The surface that this 85-residue minibinder covers on its target, a putative quinol monooxygenase from Klebsiella, is made of helices and the β-strands beside them. It mixes nonpolar side chains with polar and charged ones.

Target sequence: MNINIVVFIYPEESFFDEMIFLFKKLKHQTDKEDGCLQFDVYLHEEKFILIEKWENQQSIDTHMSKDYTQNFIGDTKPHIIKTEVYRLKGL

Starting binder: MEEVKKFVESLSPEEAETLFRAVLAFFSENGGVPEDELAEEYELARDALEAIYRRVKNKELKLDPRIEAKLEFWAEYALGLPENQ

Computed backbone of the complex, before any changes:
Amino acid sequence: MNINIVVFIYPEESFFDEMIFLFKKLKHQTDKEDGCLQFDVYLHEEKFILIEKWENQQSIDTHMSKDYTQNFIGDTKPHIIKTEVYRLKGL
Amino acid sequence: MEEVKKFVESLSPEEAETLFRAVLAFFSENGGVPEDELAEEYELARDALEAIYRRVKNKELKLDPRIEAKLEFWAEYALGLPENQ
Repeated sequence: MNINIVVFIYPEESFFDEMIFLFKKLKHQTDKEDGCLQFDVYLHEEKFILIEKWENQQSIDTHMSKDYTQNFIGDTKPHIIKTEVYRLKGL
Repeated sequence: MEEVKKFVESLSPEEAETLFRAVLAFFSENGGVPEDELAEEYELARDALEAIYRRVKNKELKLDPRIEAKLEFWAEYALGLPENQ
């Protein structure tokens, strides 16, 4: 069953431009993953909005295990004010 | 599940970090495998990471801060923890 996720990420203002660069890299790498059906990153005011769709839980586990994902998390976490993650239930 | 939790309770910080890396390697190496082929192994691996996460959250285990950050995000993102998100 496909898994839909929405993520809101609120970075420190001073890190915003670097975050744009890092998200562009992450999207490029993530789009190539077999189980990634959608990985779109948007800006709105002070936050980034990720709209994601994954084939299954294994696809998510694999994505989280990638070096580029792990590096992204490690490099950005100190500069993020708030993160909101919503795993969506389809009607 | 209960066996994995008890095993993780016995781990030193260094052993827990090694297990974290081993589980991530497992996930990385088996991407693309049909969902039902390794389902039990995937569940066991997720249970191990959850157990490590809960020990860190409960301050029973102190890991490298970058590893703690990765574990926290994984739990929130991949498992929907804490449960009321």

All structures and binding outcomes here are computer predictions, not measurements.

At the start, binder helices 2 and 3 and the loop between them lie mainly along target residues N56 to S65. Binder helix 4 meets the target's helices and reaches strand residues I5, V7 and E52. Each candidate makes one change to the parent, the best design so far, and is compared with it.

L38F enlarges a helix 3 leucine that only grazes target Q58. Predicted binding goes down, so the parent stays. The candidate cannot be placed reliably on the target, which leaves no trustworthy contacts to explain the loss.

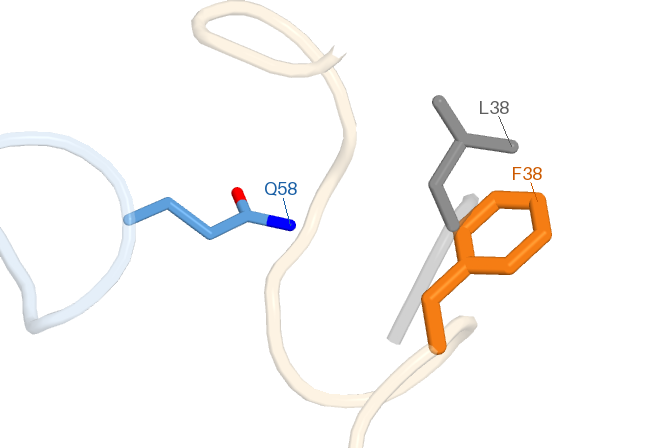
L38F is shown with target Q58, with the old side chain in gray, the new one in orange and the target in blue. Only one of the repeated predictions is pictured each time, with dashes for its possible hydrogen bonds; the text counts only contacts that most of the models share.

K70Q replaces a helix 4 lysine that rests against the target's Q70. The model estimates that this boosts binding, and the candidate becomes the parent. The new glutamine keeps that contact, hydrogen-bonds to the backbone of target Q70 and touches target I73, while binder F73 gains contact with target T83. A shorter, neutral amide probably fits this stretch of backbone better than lysine does.

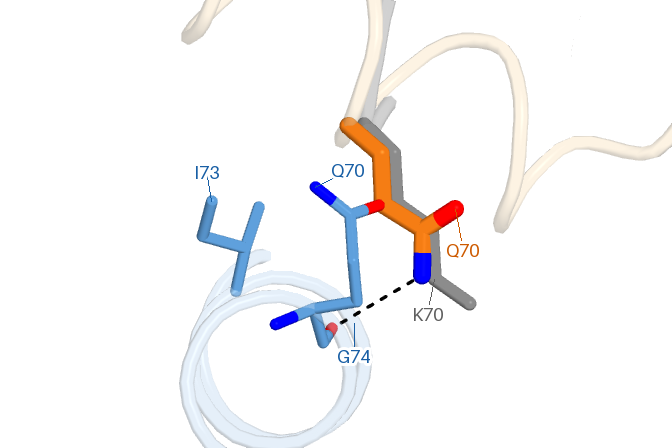
Binder change K70Q is shown with target Q70, I73 and G74.

L44V shortens a helix 3 leucine that has no lasting contact with the target. The predicted outcome is about the same affinity, and the change is not kept. Valine makes no lasting contact either, which likely explains the indifference.

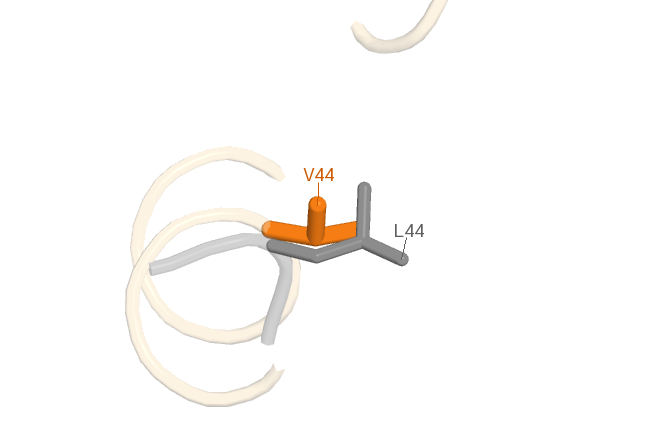
L44V is shown with no target residue near enough to draw.

L24M alters a helix 2 leucine lying against target S65 and Q70. In this variant, modelled recognition of the target is far better, so L24M joins K70Q in the parent. Methionine itself touches only target S65. Elsewhere, new hydrogen bonds link the binder's V33 backbone to target Q58 and binder W74 to target D61, while backbone bonds from binder E35 to target Q58 and binder A78 to target Q57 disappear. The flexible, unbranched side chain may let the interface settle differently, though its own contacts do not explain so large a gain.

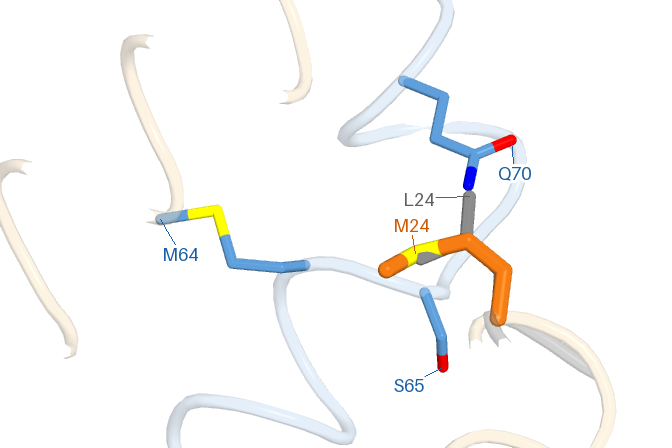
L24M is shown with target M64, S65 and Q70.

G32P puts proline in place of a loop glycine with no stable target contact. Predicted binding falls sharply, and glycine stays. No reliable bound arrangement emerges. Glycine allows backbone angles that proline forbids, so the change may distort the loop that carries binder V33 and E35 to the target.

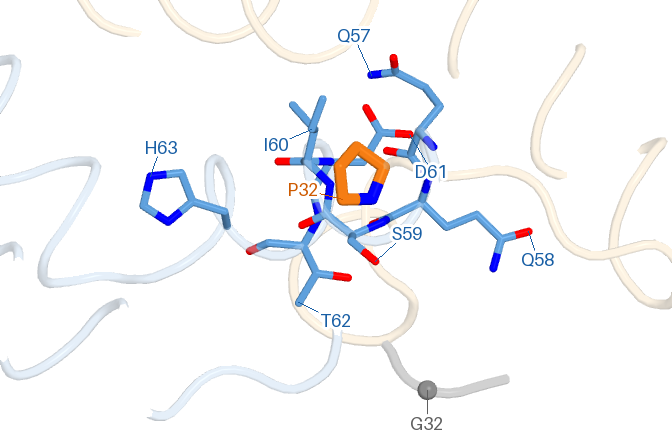
G32P is overlaid on the parent's pose, beside target residues Q57 to H63.

F73D exchanges a helix 4 phenylalanine, nestled against target I73 and T83, for aspartate. By the model's estimate, binding is greatly diminished, and the change is dropped. Aspartate still touches target I73 and forms a salt bridge with target K77, but it loses target T83, and binder Y77 loses target V7. The new charge pair apparently cannot repay the loss of a broad nonpolar ring.

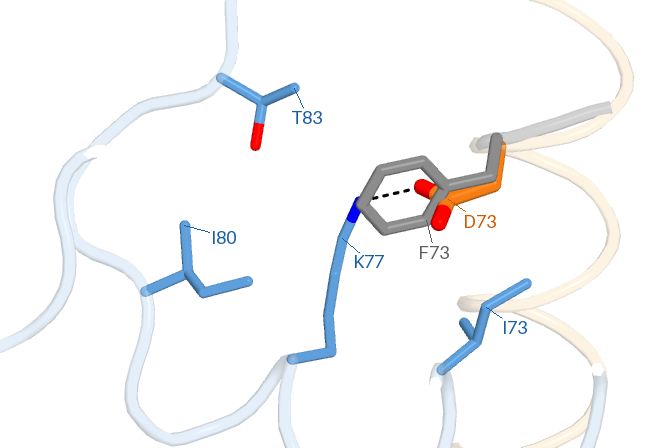
F73D is shown with target I73, K77, I80 and T83.

L79V changes a helix 4 leucine that does not consistently touch the target. The predicted result is a loss of affinity, so leucine remains. Valine gains no contact, and the interface offers no explanation. One possibility is that valine, which branches close to the backbone, suits this part of the helix less well.

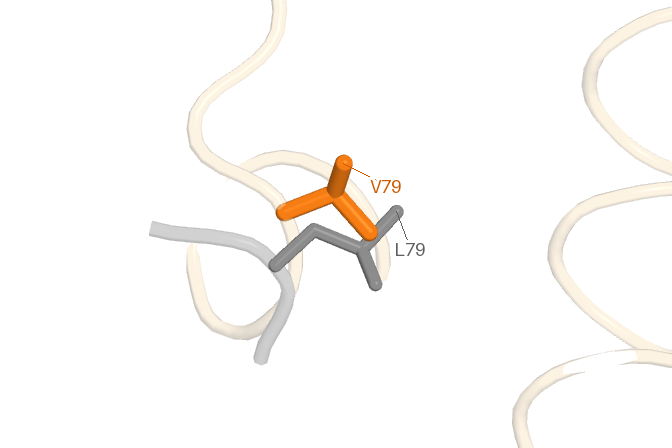
L79V is shown with no target residue within drawing range.

R46I replaces a helix 3 arginine that leans on target Q57 and forms a salt bridge with target D61. Recognition of the target is expected to be poorer, and arginine is retained. Isoleucine merely brushes target D61. Binder F73 picks up target M64, while binder E35 loses target N56. The likely cost is leaving the target's aspartate without its positive partner.

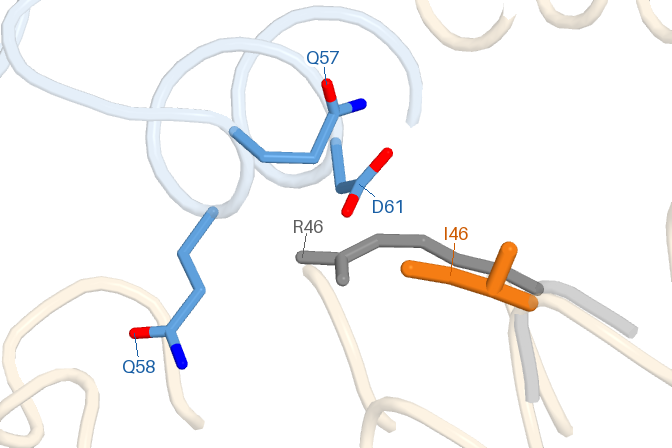
R46I is shown with target Q57, Q58 and D61.

R66L changes an arginine in helix 4 that lies against target G74, hydrogen-bonds to its backbone and pairs with the charge of target D75. Computed binding goes down, leaving the parent in place. Leucine makes only glancing contact with target Q70 and G74. This site seems to call for arginine's reach, charge and hydrogen-bond donors, which leucine lacks.

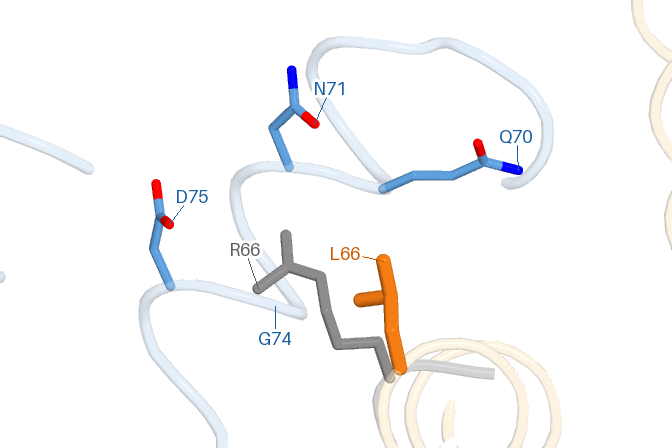
R66L is shown with target Q70, N71, G74 and D75.

V33Q swaps out a loop valine whose backbone hydrogen-bonds to target Q58. The model estimates weaker binding, so valine stays. Glutamine only skims target Q58, without the bond, and binder E35 loses contact with target N56. A side chain influences the shape of its own backbone, so the change may shift the loop.

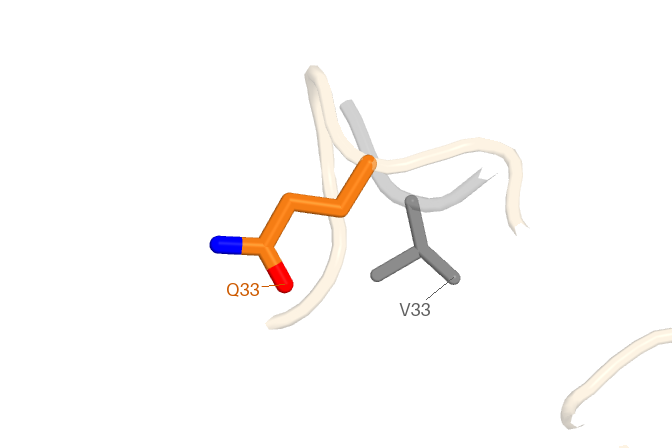
V33Q is shown with no target residue close enough to include.

Y77F removes the hydroxyl from a helix 4 tyrosine that sits among target I5, V7, E52, I60, M64 and V85. The tyrosine also hydrogen-bonds to target E52 and, through its backbone, to target R87. The prediction is a loss of affinity, and tyrosine is kept. Phenylalanine retains only target I5, V7 and I60, with neither hydrogen bond. Binder F73 also loses target T83, and the backbone bond to target Q58 passes from binder V33 to E35. The hydroxyl probably tethers the ring where it can pack most fully.

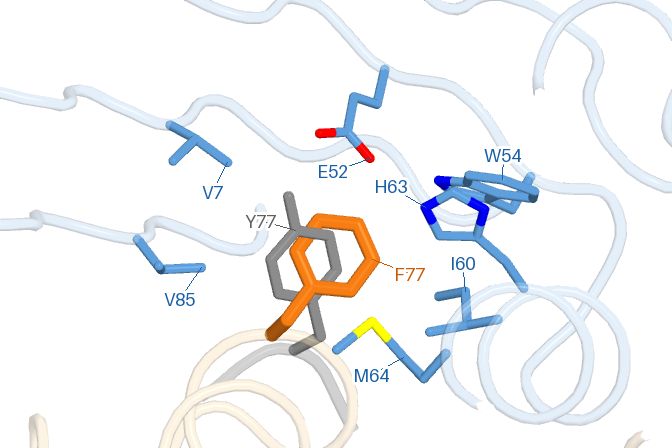
Y77F is shown with target V7, E52, W54, I60, H63, M64 and V85.

F27W enlarges a helix 2 phenylalanine that rests on target D61 and makes a backbone hydrogen bond to target T62. Modelled recognition is poorer in this variant, which is set aside. Tryptophan still touches target D61, but the backbone bond is gone. Binder M24 gains target Q70, while binder E35 loses target N56. The bulkier ring may nudge helix 2 out of position.

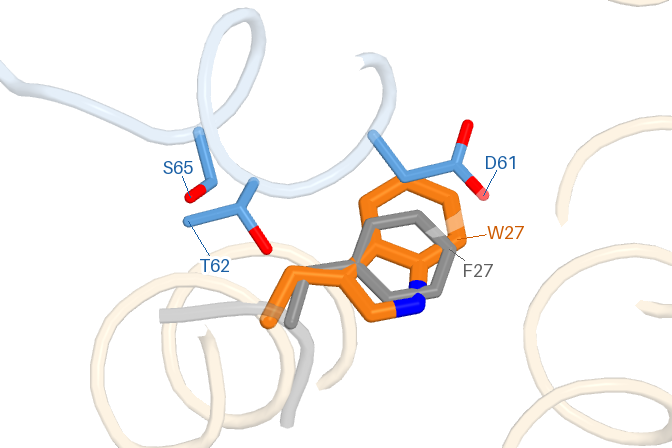
F27W is shown with target D61, T62 and S65.

F73N puts a neutral amide in place of the ring that contacts target I73 and T83. Predicted binding drops, and phenylalanine stays. Asparagine touches target I73 and hydrogen-bonds to target Q70 and K77. Binder S28, E35 and Y42 also gain hydrogen bonds, but binder V33 loses its bond to target Q58 and binder R66 lets go of target G74. Both polar replacements at this position thus suggest that nonpolar bulk is worth more than added polar contacts. Aspartate may fare worse because a charge is harder to strip of water.

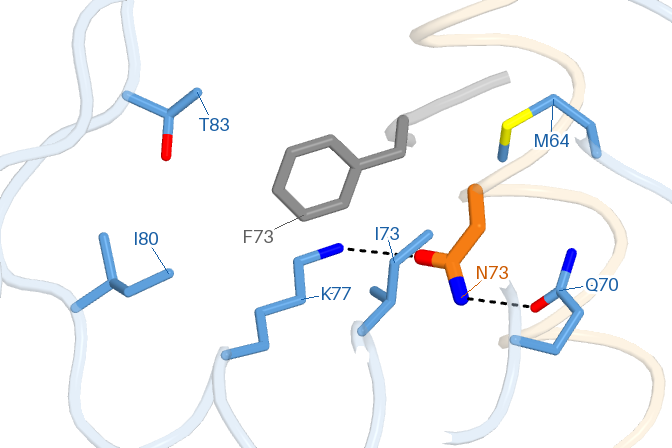
F73N is shown with target M64, Q70, I73, K77, I80 and T83.

W74Y replaces a helix 4 tryptophan that hydrogen-bonds to target D61 and lies against target M64. The model estimates stronger binding, and W74Y enters the parent alongside L24M and K70Q. Tyrosine keeps both interactions. Nearby, binder F73 gains target M64, and binder Y77 gains contact with target H63 and a hydrogen bond to target W54. Binder F27 loses its backbone bond to target T62, and binder E76 loses target V85. The smaller ring plausibly does the same job while letting its neighbors settle closer.

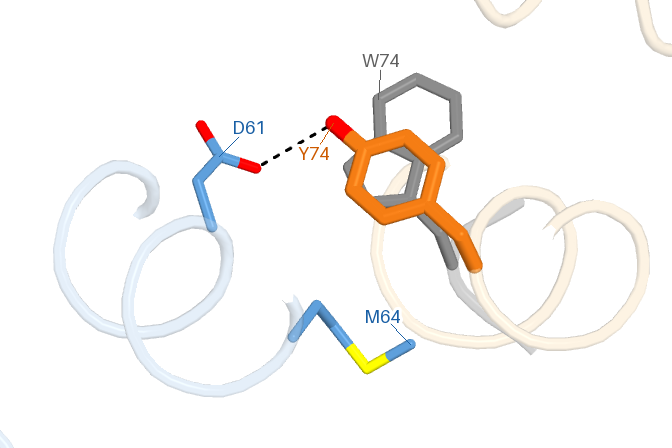
W74Y is shown with target D61 and M64.

A78G removes the methyl group from a helix 4 alanine whose backbone hydrogen-bonds to target Q57 and R87. The predicted outcome is lower affinity, so alanine remains. Glycine keeps both bonds, although binder S28 loses its backbone bond to target S65. The local contacts do not account for the result, but glycine's flexibility may loosen the helix.

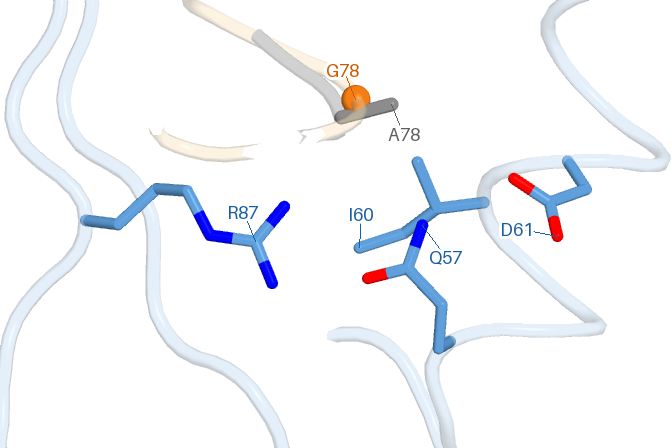
A78G is shown with target Q57, I60, D61 and R87.

Y74L substitutes leucine for the tyrosine that bonds to target D61 and rests on target M64. Predicted recognition is far poorer, and tyrosine stays. Leucine still meets target M64 and binder E76 regains target V85, but the hydrogen bond to target D61 is lost. Tryptophan and tyrosine both supply a ring and a hydrogen-bond donor, so that combination likely matters. Because leucine lacks both, their separate contributions remain unknown.

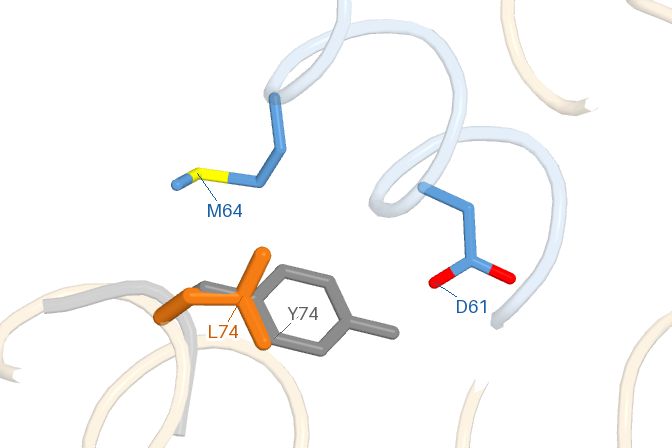
Y74L is shown with target D61 and M64.

The best design is L24M+K70Q+W74Y. It is predicted to bind far better than the starting binder, and its interface is modelled with confidence.

Final binder: MEEVKKFVESLSPEEAETLFRAVMAFFSENGGVPEDELAEEYELARDALEAIYRRVKNKELKLDPRIEAQLEFYAEYALGLPENQ

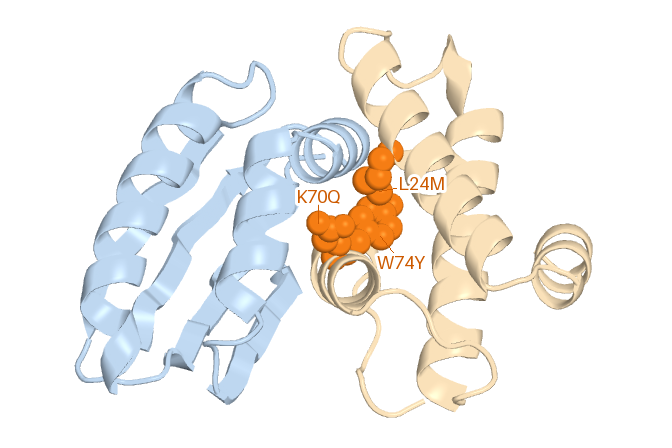
The whole final complex is shown with the target in pale blue, the binder in pale orange and the side chains of L24M+K70Q+W74Y as orange spheres.

Against this target, the predictions favor a binder anchored by three aromatic residues on helix 4. Position 73 suits phenylalanine, against target M64 and I73. Position 74 suits a ring that covers target M64 and donates a hydrogen bond to target D61, with tyrosine preferred to tryptophan. Position 77 suits tyrosine, whose ring packs among target I5, V7, I60 and M64 while its hydroxyl reaches target E52 and W54.

Around that core, the predictions favor arginines at binder positions 46 and 66 to pair with target D61 and D75, and glutamine at 70 to bond to the target's backbone. On helix 2 they prefer flexible methionine at 24 and phenylalanine over tryptophan at 27. They disfavor small polar residues at binder position 73, side chains that cannot hydrogen-bond at 74 or 77, and nonpolar replacements for either arginine. Binder residues with little or no side-chain contact also deserve care: G32, V33, L38, A78 and L79 are each predicted to serve binding better than the replacement tried.